Q: The target is a peptide maturation system acyl carrier-related protein from Eubacteriales, possibly a single domain of it: MDIEKKLKELLKSVVNVDIDSFPEEARKFPLLSARFNVYPHEMMGLYLKVEQAFKIEIPDSAIDDGTFNSFDGILSVVTGALNEK

The starting binder is a nanobody, numbered sequentially along its chain: DVQLVESGGGSVQAGGSLRLSCAASGKTFDIDVMGWFRQAPGKEREGVAAGDVNTGSTYYADSVKGRFTVSLDNAENTVYLQMNSLKPEDTALYYCAALSVYGLGSENAFFKLYWGQGTQVTVSS

Here is the predicted structure of the unmutated complex.
């Protein structure tokens, strides 16, 4: 499974963000920042689609500490959850 | 910090109507979106409808457009889902969800997400 490729596809389809069209450092920026125009309701959808697509449970701590907040943060959460299996 | 309690589920014949309610309590002043999701047996949970607390804008899944209406009562911190022209495929456990965004648009933006326990809707033919 190419986790990074699949996550890029989800961002594009769910929150309308083509992360490859941004500079590399944008992978660390909050998706809810002004750079991406992600609406709050779209973040609800992204949360569910990530759990479903990767067959993982996103830990509450990843929301609470702000890790599930940027492309790189979400990639880290998914990678970590898959390695725990 | 936020508790969500759904009500209004039940059984109805195809073509019928039901109205779901979800009341939020606790630290509700920060809620930006309230919405509805559902999960049918053997299927993945899907988004149904949502309302933006600040703008009043509403959003719907294509499968429910024209049949379902989401509305918000901000004074009561309550979201409603009016479900008309119900079909057997609408049978599912319906969940309320709420999302709070902090620092929207800033480099320090983050969010909190809250889920209810769900209320069952069963539509018989």
């Amino acid at each position: 499974m190419d986790i990074e490729k699949k996550l890029k596809e989800l961002l594009k389809s769910v929150v309308n963000v083509d992360i490859d069209s941004f500079p590399e450092e944008a992978r660390k920026f909050p998706l809810l920042s002004a750079r991406f125009n992600v609406y709050p309701h779209e973040m609800m959808g992204l949360y569910l689609k990530v759990e479903q697509a990767f067959k993982i449970e996103i830990p509450d701590s990843a929301i609470d500490d702000g890790t599930f907040n940027s492309f790189d943060g979400i990639l880290s959460v998914v990678t970590g959850a898959l390695n725990e299996k | 910090d936020v508790q969500l309690v759904e009500s209004g589920g039940g059984s109805v014949q195809a073509g019928g109507s039901l109205r779901l309610s979800c009341a939020a309590s606790g630290k509700t002043f920060d809620i930006d979106v309230m919405g509805w999701f559902r999960q049918a047996p053997g299927k993945e949970r899907e988004g149904v409808a949502a309302g933006d607390v600040n703008t009043g804008s509403t959003y719907y899944a294509d499968s429910v457009k024209g049949r379902f209406t989401v509305s918000l009562d901000n004074a009561e911190n309550t979201v409603y889902l009016q479900m008309n022209s119900l079909k057997p495929e609408d049978t599912a456990l319906y969940y309320c969800a709420a999302l709070s965004v902090y620092g929207l648009g800033s480099e320090n933006a983050f969010f909190k997400l809250y889920w209810g326990q769900g209320t069952q809707v069963t539509v018989s033919s």

Where do they meet?

A: The binder's CDR3 lies across target Leu32, Pro40, Met43, Ile63 and Phe68, a hydrophobic patch. Its framework covers target Met44, Tyr47 and Leu48, while CDR1 and CDR2 reach target His41. All structures and binding effects here are computed, with nothing synthesized or tested. Each variant is compared with the parent sequence, the best design so far, and only an improvement replaces it.

Q: How would you categorise Ser106Ile+Lys112Ile in CDR3?

A: Affinity-reducing, by prediction. Binder position 106 only grazes the target with either side chain. Lys112 forms a salt bridge with target Asp64, which uncharged isoleucine cannot replace. That may contribute, though framework contacts also rearrange.

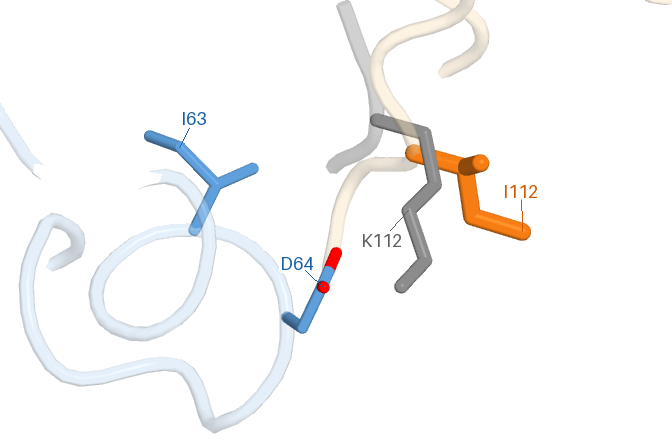
Lys112Ile near target Ile63 and Asp64, with the old side chain gray, the new one orange and target residues blue. Dashes in these pictures mark polar contacts in a single prediction; some don't hold up in repeat predictions, and the text doesn't count them.

Q: Is Gly105Val+Phe111Met, also in CDR3, likely to harm binding?

A: Yes, harm is predicted. Binder Gly105 makes backbone hydrogen bonds with target Leu32 and Ala34; valine loses both and merely rests against Ala34. Met111 keeps most of phenylalanine's hydrophobic partners but trades target Phe68 for Asn69. The pose shifts, and either substitution could be responsible.

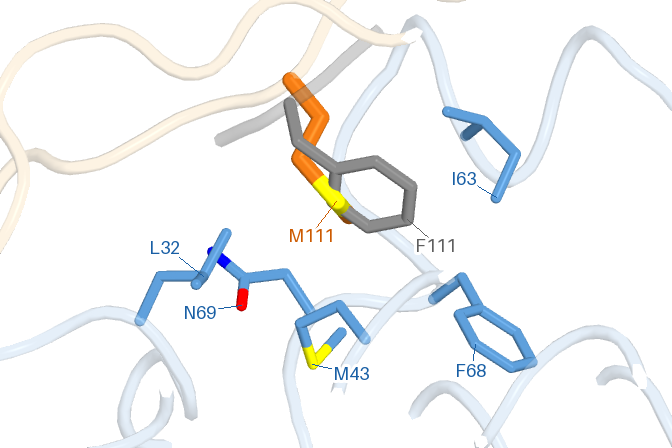
Phe111Met among target Leu32, Met43, Ile63, Phe68 and Asn69.

Q: How does Asp52Thr+Leu104Tyr stack up against the parent sequence?

A: Ahead of it in predicted binding, so it becomes the parent. Binder position 52, in CDR2, has no lasting contact either way. In CDR3, Tyr104 retains leucine's contact with target Leu32, reaches Pro40 and hydrogen-bonds to the backbone of Val38. A ring with a polar tip plausibly suits this spot, though the substitution is not isolated.

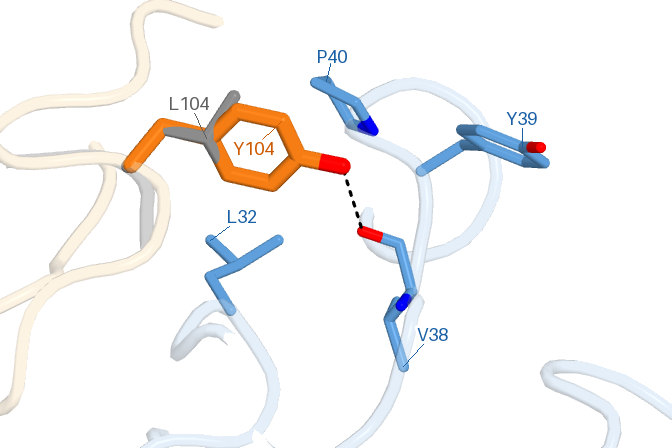
Leu104Tyr beside target Leu32, Val38, Tyr39 and Pro40.

Q: Would Phe110Arg+Phe111Trp in CDR3 lose grip on the target?

A: No, its grip is expected to tighten, and both substitutions carry forward. Binder Arg110 lies against target Gly66, where phenylalanine only skimmed Leu32 and Asn69. Trp111 keeps target Leu32, Met43, Ile63 and Phe68, adds Tyr47 and hydrogen-bonds to the Phe68 backbone. The larger indole probably fills the patch better while supplying a hydrogen-bond donor.

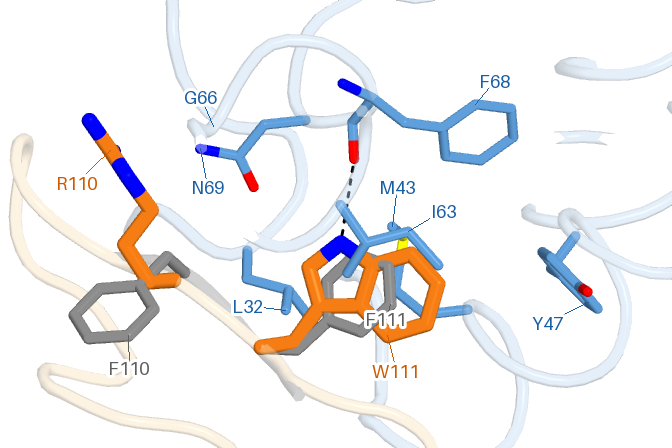
Phe111Trp and Phe110Arg with target Leu32, Met43, Tyr47, Ile63, Gly66 and Phe68.

Q: Is Phe29Ser+Tyr59Leu worth making?

A: Not for binding; little change is expected, so the parent stays. Binder position 29, in CDR1, does not engage the target with either residue. In CDR2, Leu59 leans on target His41 as tyrosine does, suggesting that this contact needs no aromatic ring.

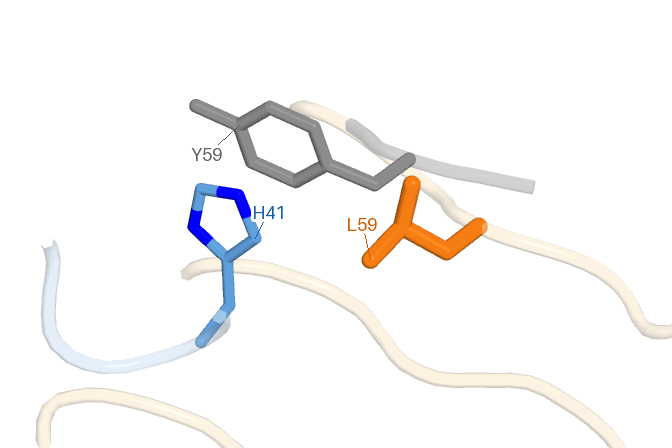
Tyr59Leu next to target His41.

Q: Which category fits Val101Asp+Trp111Tyr in CDR3?

A: Predicted affinity-reducing. Binder Val101 sits against target Leu32 and Pro40, whereas aspartate hardly reaches Pro40, and a charge is probably unwelcome on that nonpolar surface. Tyr111 preserves the backbone hydrogen bond but loses packing with target Tyr47 and Phe68, touching Asn69 instead. Framework salt bridges to target Glu51 and Lys55 also disappear.

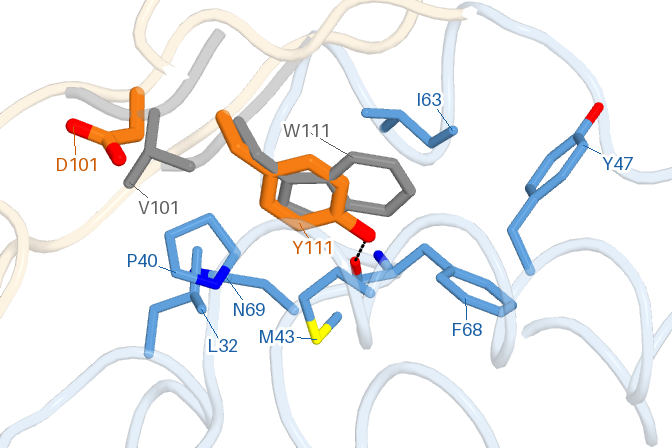
Trp111Tyr and Val101Asp with target Leu32, Pro40, Met43, Tyr47, Ile63 and Phe68.

Q: Is Ala98Phe+Tyr104Trp in CDR3 likely to be harmful?

A: Yes, the prediction is weaker binding. Binder Trp104 keeps tyrosine's contacts and adds target Tyr39, so its own contacts do not explain the decline. Phe98 loses alanine's faint touch on target Met44. Its bulk might disturb the binder, whose framework lets go of target Lys55 and a hydrogen bond to Gln52.

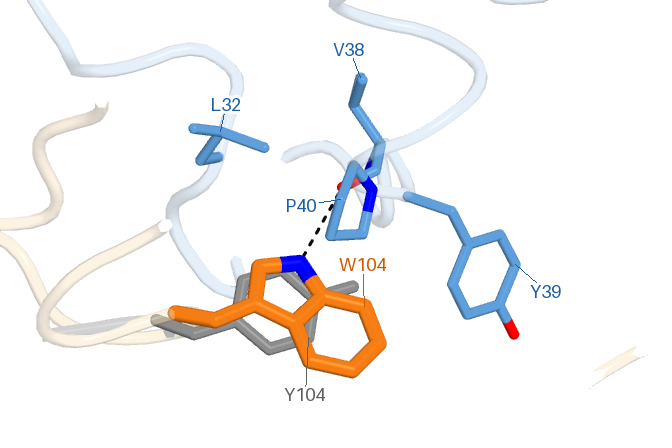
Tyr104Trp beside target Leu32, Val38, Tyr39 and Pro40.

Q: Where does Leu99Phe+Gly105Tyr, in the same loop, stand against the parent?

A: Behind it in modelled binding. Binder Phe99 meets target Pro40, Met43 and Met44, just as leucine does. Tyr105 keeps glycine's backbone bonds, adds packing against target Ala34 and hydrogen-bonds to Asn37. Nothing there accounts for the loss, although framework packing with target Tyr47 and Leu48 is reduced.

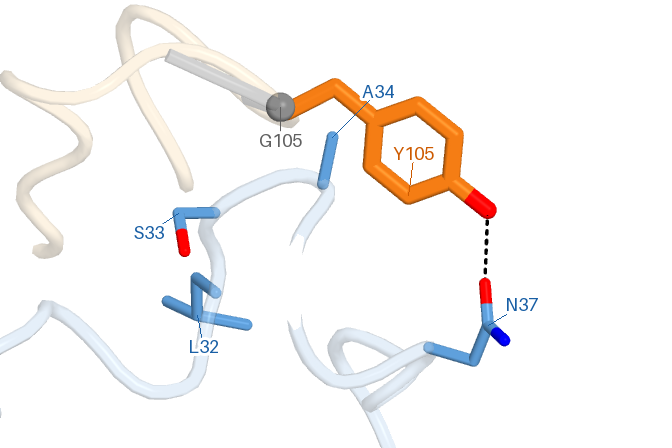
Gly105Tyr near target Leu32, Ser33, Ala34 and Asn37.

Q: Would Trp111Tyr+Leu113Met in CDR3 lose its hold?

A: Yes, its hold is predicted to loosen. Binder Met113 keeps leucine's contacts with target Met44 and Tyr47 and adds Ile63. Tyr111 retains target Phe68 this time but again misses Tyr47, and the salt bridge to target Lys55 goes. Both variants carrying Tyr111 decline, which suggests that tryptophan's reach matters.

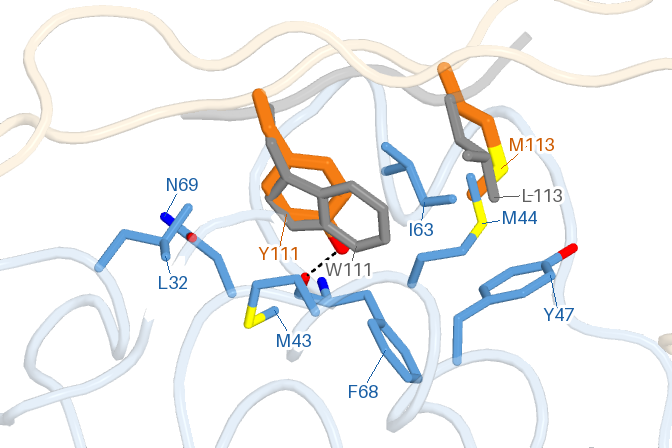
Trp111Tyr and Leu113Met with target Leu32, Met43, Met44, Tyr47, Ile63 and Phe68.

Q: Is Arg110Lys+Trp111Ala in CDR3 worth trying?

A: Probably not; binding is predicted to fall sharply. Binder Lys110 loses arginine's contact with target Gly66. Ala111 only brushes target Leu32, Ile63 and Asp64, giving up the indole's extensive packing and its hydrogen bond, and the pose shifts. Leaving the hydrophobic patch unfilled is the likeliest cause.

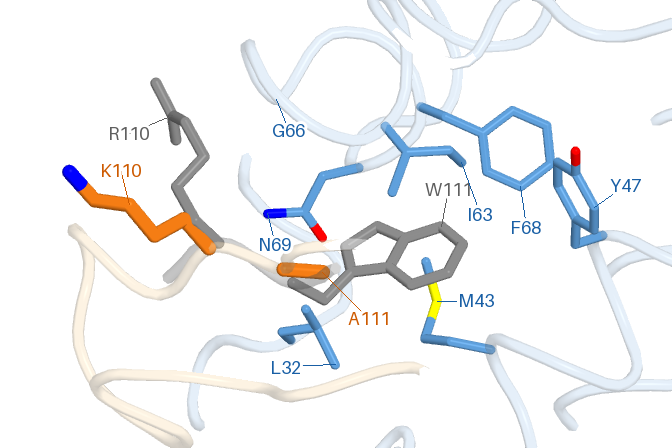
Trp111Ala and Arg110Lys with target Leu32, Met43, Tyr47, Ile63, Gly66 and Phe68.

Q: How would you classify Tyr59Arg+Ser106Thr?

A: Affinity-neutral in the predictions, so neither is kept. Binder Arg59 stays against target His41 and adds a hydrogen bond to it, while Thr106, like serine, only skirts the target loop around Ser33. An extra hydrogen bond may gain little when water can satisfy the same groups.

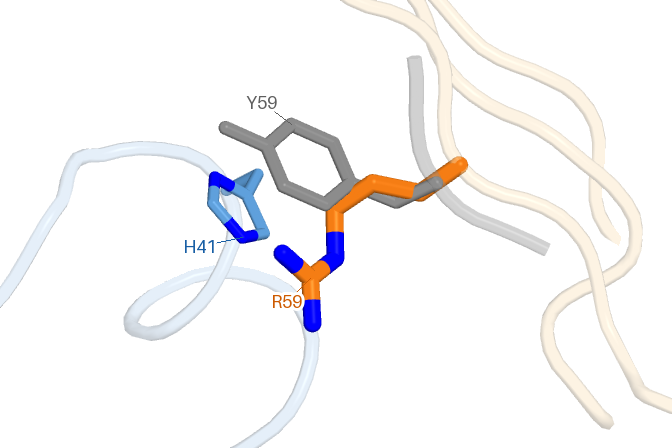
Tyr59Arg next to target His41.

Q: Is Ala98Ser+Tyr104Val in CDR3 likely to hurt binding?

A: Yes, a large loss is predicted. Binder Ser98 grazes target Met44 much as alanine does. Val104 scarcely reaches target Leu32 and forfeits both Pro40 and the Val38 backbone bond. Valine seems too short to span this site, and it has no polar group to offer.

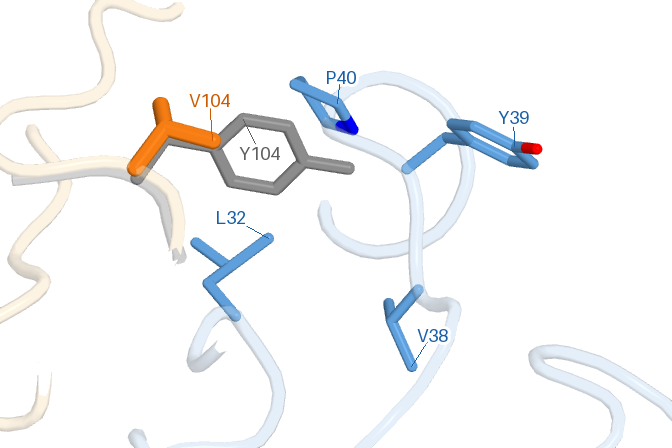
Tyr104Val beside target Leu32, Val38, Tyr39 and Pro40.

Q: How does Val33Ala+Thr58Ala+Tyr59Leu compare with the parent?

A: Roughly level in predicted binding, leaving the parent unchanged. In CDR1, binder Ala33 keeps target His41 but releases Pro40 and Met44. Binder Asp32 picks up Pro40, perhaps compensating. In CDR2, position 58 has no stable contact either way, and Leu59 meets target Gly45 instead of His41.

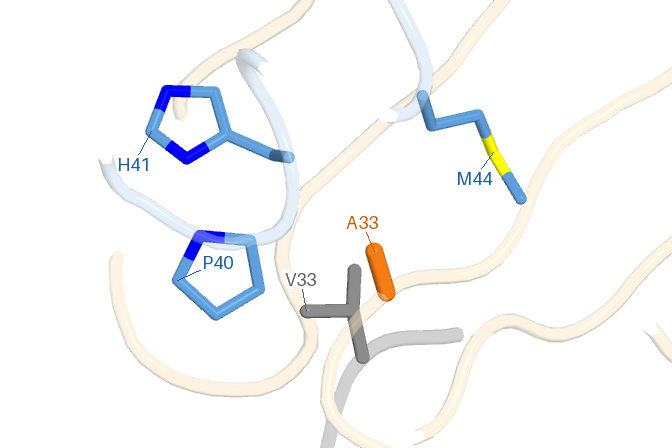
Val33Ala near target Pro40, His41 and Met44.

Q: Would Ala98Gly+Ala109Val+Lys112Ser in CDR3 lose grip?

A: Yes, a looser grip is expected. Binder Val109 keeps alanine's contacts with target Leu32 and Asn69 and adds Pro30. Gly98 and Ser112 lose only marginal contacts, since Lys112 in this parent just brushes target Ile63 and Asp64. The contacts leave this decline unexplained.

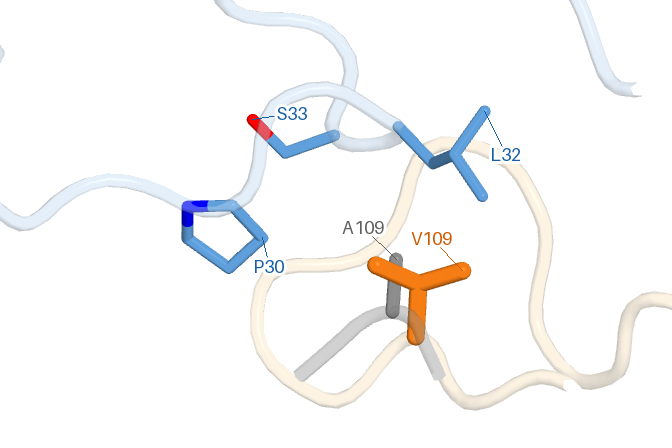
Ala109Val near target Pro30, Leu32 and Ser33.

Q: Is Val33Ala+Thr58Ala+Val101Thr worth it?

A: Probably, yes. A gain in binding is predicted, and this becomes the parent. Binder Ala33 again keeps only target His41, with binder Asp32 taking up Pro40, and Ala58 stays clear of the target. Thr101 holds target Pro40 but releases Leu32, while framework Phe37 moves from target Met44 and Leu48 to Tyr47. The earlier level result with Ala33 and Ala58 hints at a role for Thr101, but that variant also carried Leu59, and the contacts offer no clear reason.

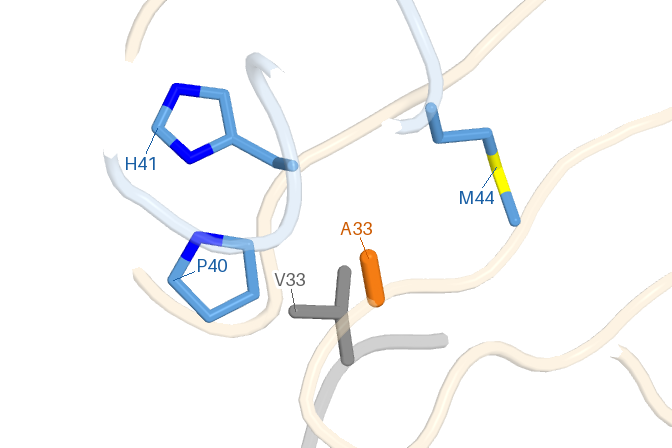
Val33Ala beside target Pro40, His41 and Met44.

Q: What category does Thr55Glu+Tyr59Leu in CDR2 fall into?

A: Predicted affinity-neutral, so it is not adopted. Binder position 55 stays off the target. In this parent, Tyr59 touches target Val14, His41, Glu42 and Gly45 and hydrogen-bonds to the Val14 backbone; leucine keeps only Gly45. Those contacts appear dispensable, though a new bond from binder Arg110 to the target Asp64 backbone may offset their loss.

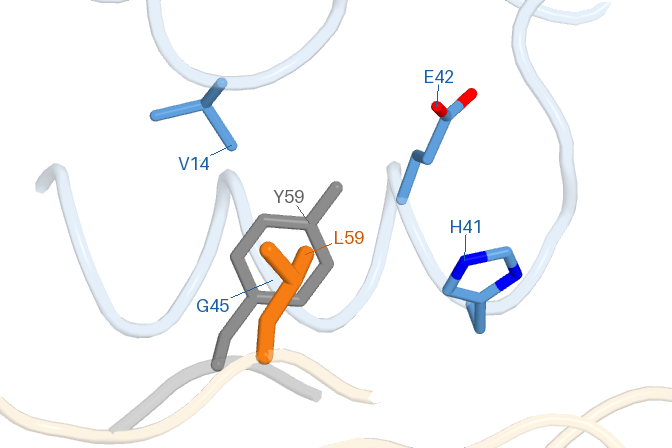
Tyr59Leu with target Val14, His41, Glu42 and Gly45.

Q: Is Gly51Asp+Leu99Pro likely to do harm?

A: Yes, binding is computed to weaken. In CDR2, binder Asp51 loses glycine's glancing contact with target His41. In CDR3, Pro99 keeps target Met44 but loses Pro40, and binder Asp32 and Ala50 lose their packing too. Proline is shorter than leucine and restricts the backbone, which may unsettle the loop, though the new charge could also contribute.

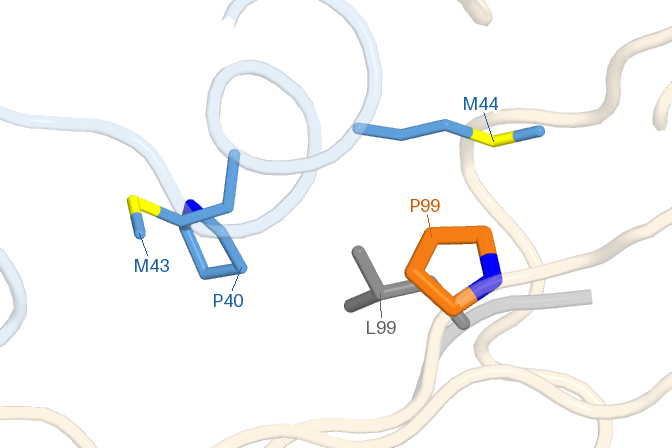
Leu99Pro near target Pro40, Met43 and Met44.

Q: How does Gly105Ala+Ser106Trp in CDR3 measure up to the parent?

A: Far behind it in predicted binding. Binder Trp106 settles against target Ser33 and Ala34, where serine hardly touched. However, Ala105 loses the backbone bonds to target Leu32 and Ala34, and binder Tyr104 loses Leu32 and its Val38 bond. Tyr105 preserved the backbone pairing, so a side chain at 105 does not necessarily break it; the bulky tryptophan may help displace the loop.

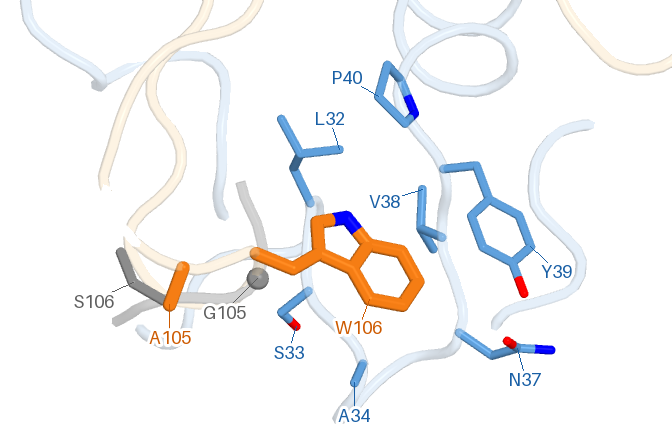
Ser106Trp and Gly105Ala with target Leu32, Ser33, Ala34, Val38 and Pro40, the old binder overlaid on the new pose.

Q: Which design is best overall?

A: The one carrying Val33Ala+Asp52Thr+Thr58Ala+Val101Thr+Leu104Tyr+Phe110Arg+Phe111Trp. It is predicted to bind far better than the start, with a confidently modelled interface.

Its sequence is: DVQLVESGGGSVQAGGSLRLSCAASGKTFDIDAMGWFRQAPGKEREGVAAGTVNTGSAYYADSVKGRFTVSLDNAENTVYLQMNSLKPEDTALYYCAALSTYGYGSENARWKLYWGQGTQVTVSS

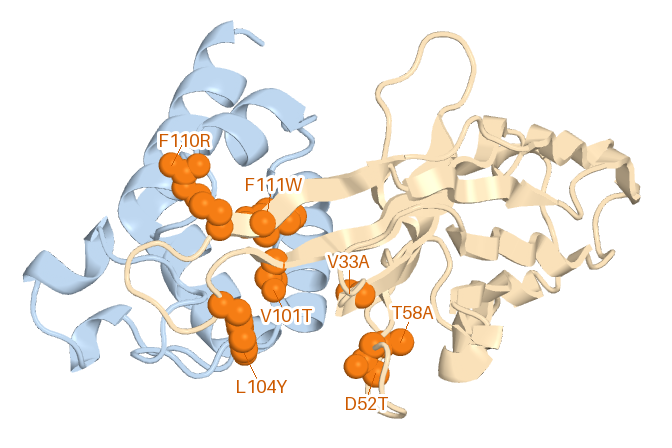
The whole final complex, with the target pale blue, the binder pale orange and side chains that differ from the start as orange spheres.

Q: What does this target want from a binder?

A: The predictions favor a CDR3 that covers the hydrophobic patch and hydrogen-bonds to the target's backbone, although every variant combines substitutions, so individual roles are inferred. Binder position 111 does best with tryptophan, spanning target Leu32, Met43, Tyr47, Ile63 and Phe68, alongside Arg110. Position 104 suits tyrosine, which covers target Leu32 and Pro40 and bonds to Val38. Gly105 pairs with the backbone of target Leu32 and Ala34, and variants replacing it all fare worse.

Around that core, the favored design has leucine at binder positions 99 and 113 for nonpolar packing, a small uncharged residue at 101, and Glu107 opposite target Arg35. Framework Arg45 and Asp62 form salt bridges with target Glu51 and Lys49. Binder position 59 appears tolerant, accepting tyrosine, leucine or arginine.

The predictions argue most strongly against small side chains at binder positions 104 and 111, and against disturbing the loop at 105 and 106. More tentatively, they discourage aspartate at 101, proline at 99 and replacing Ala98 or Lys112. Added contacts alone are a poor guide, since several variants gain them and still lose predicted affinity.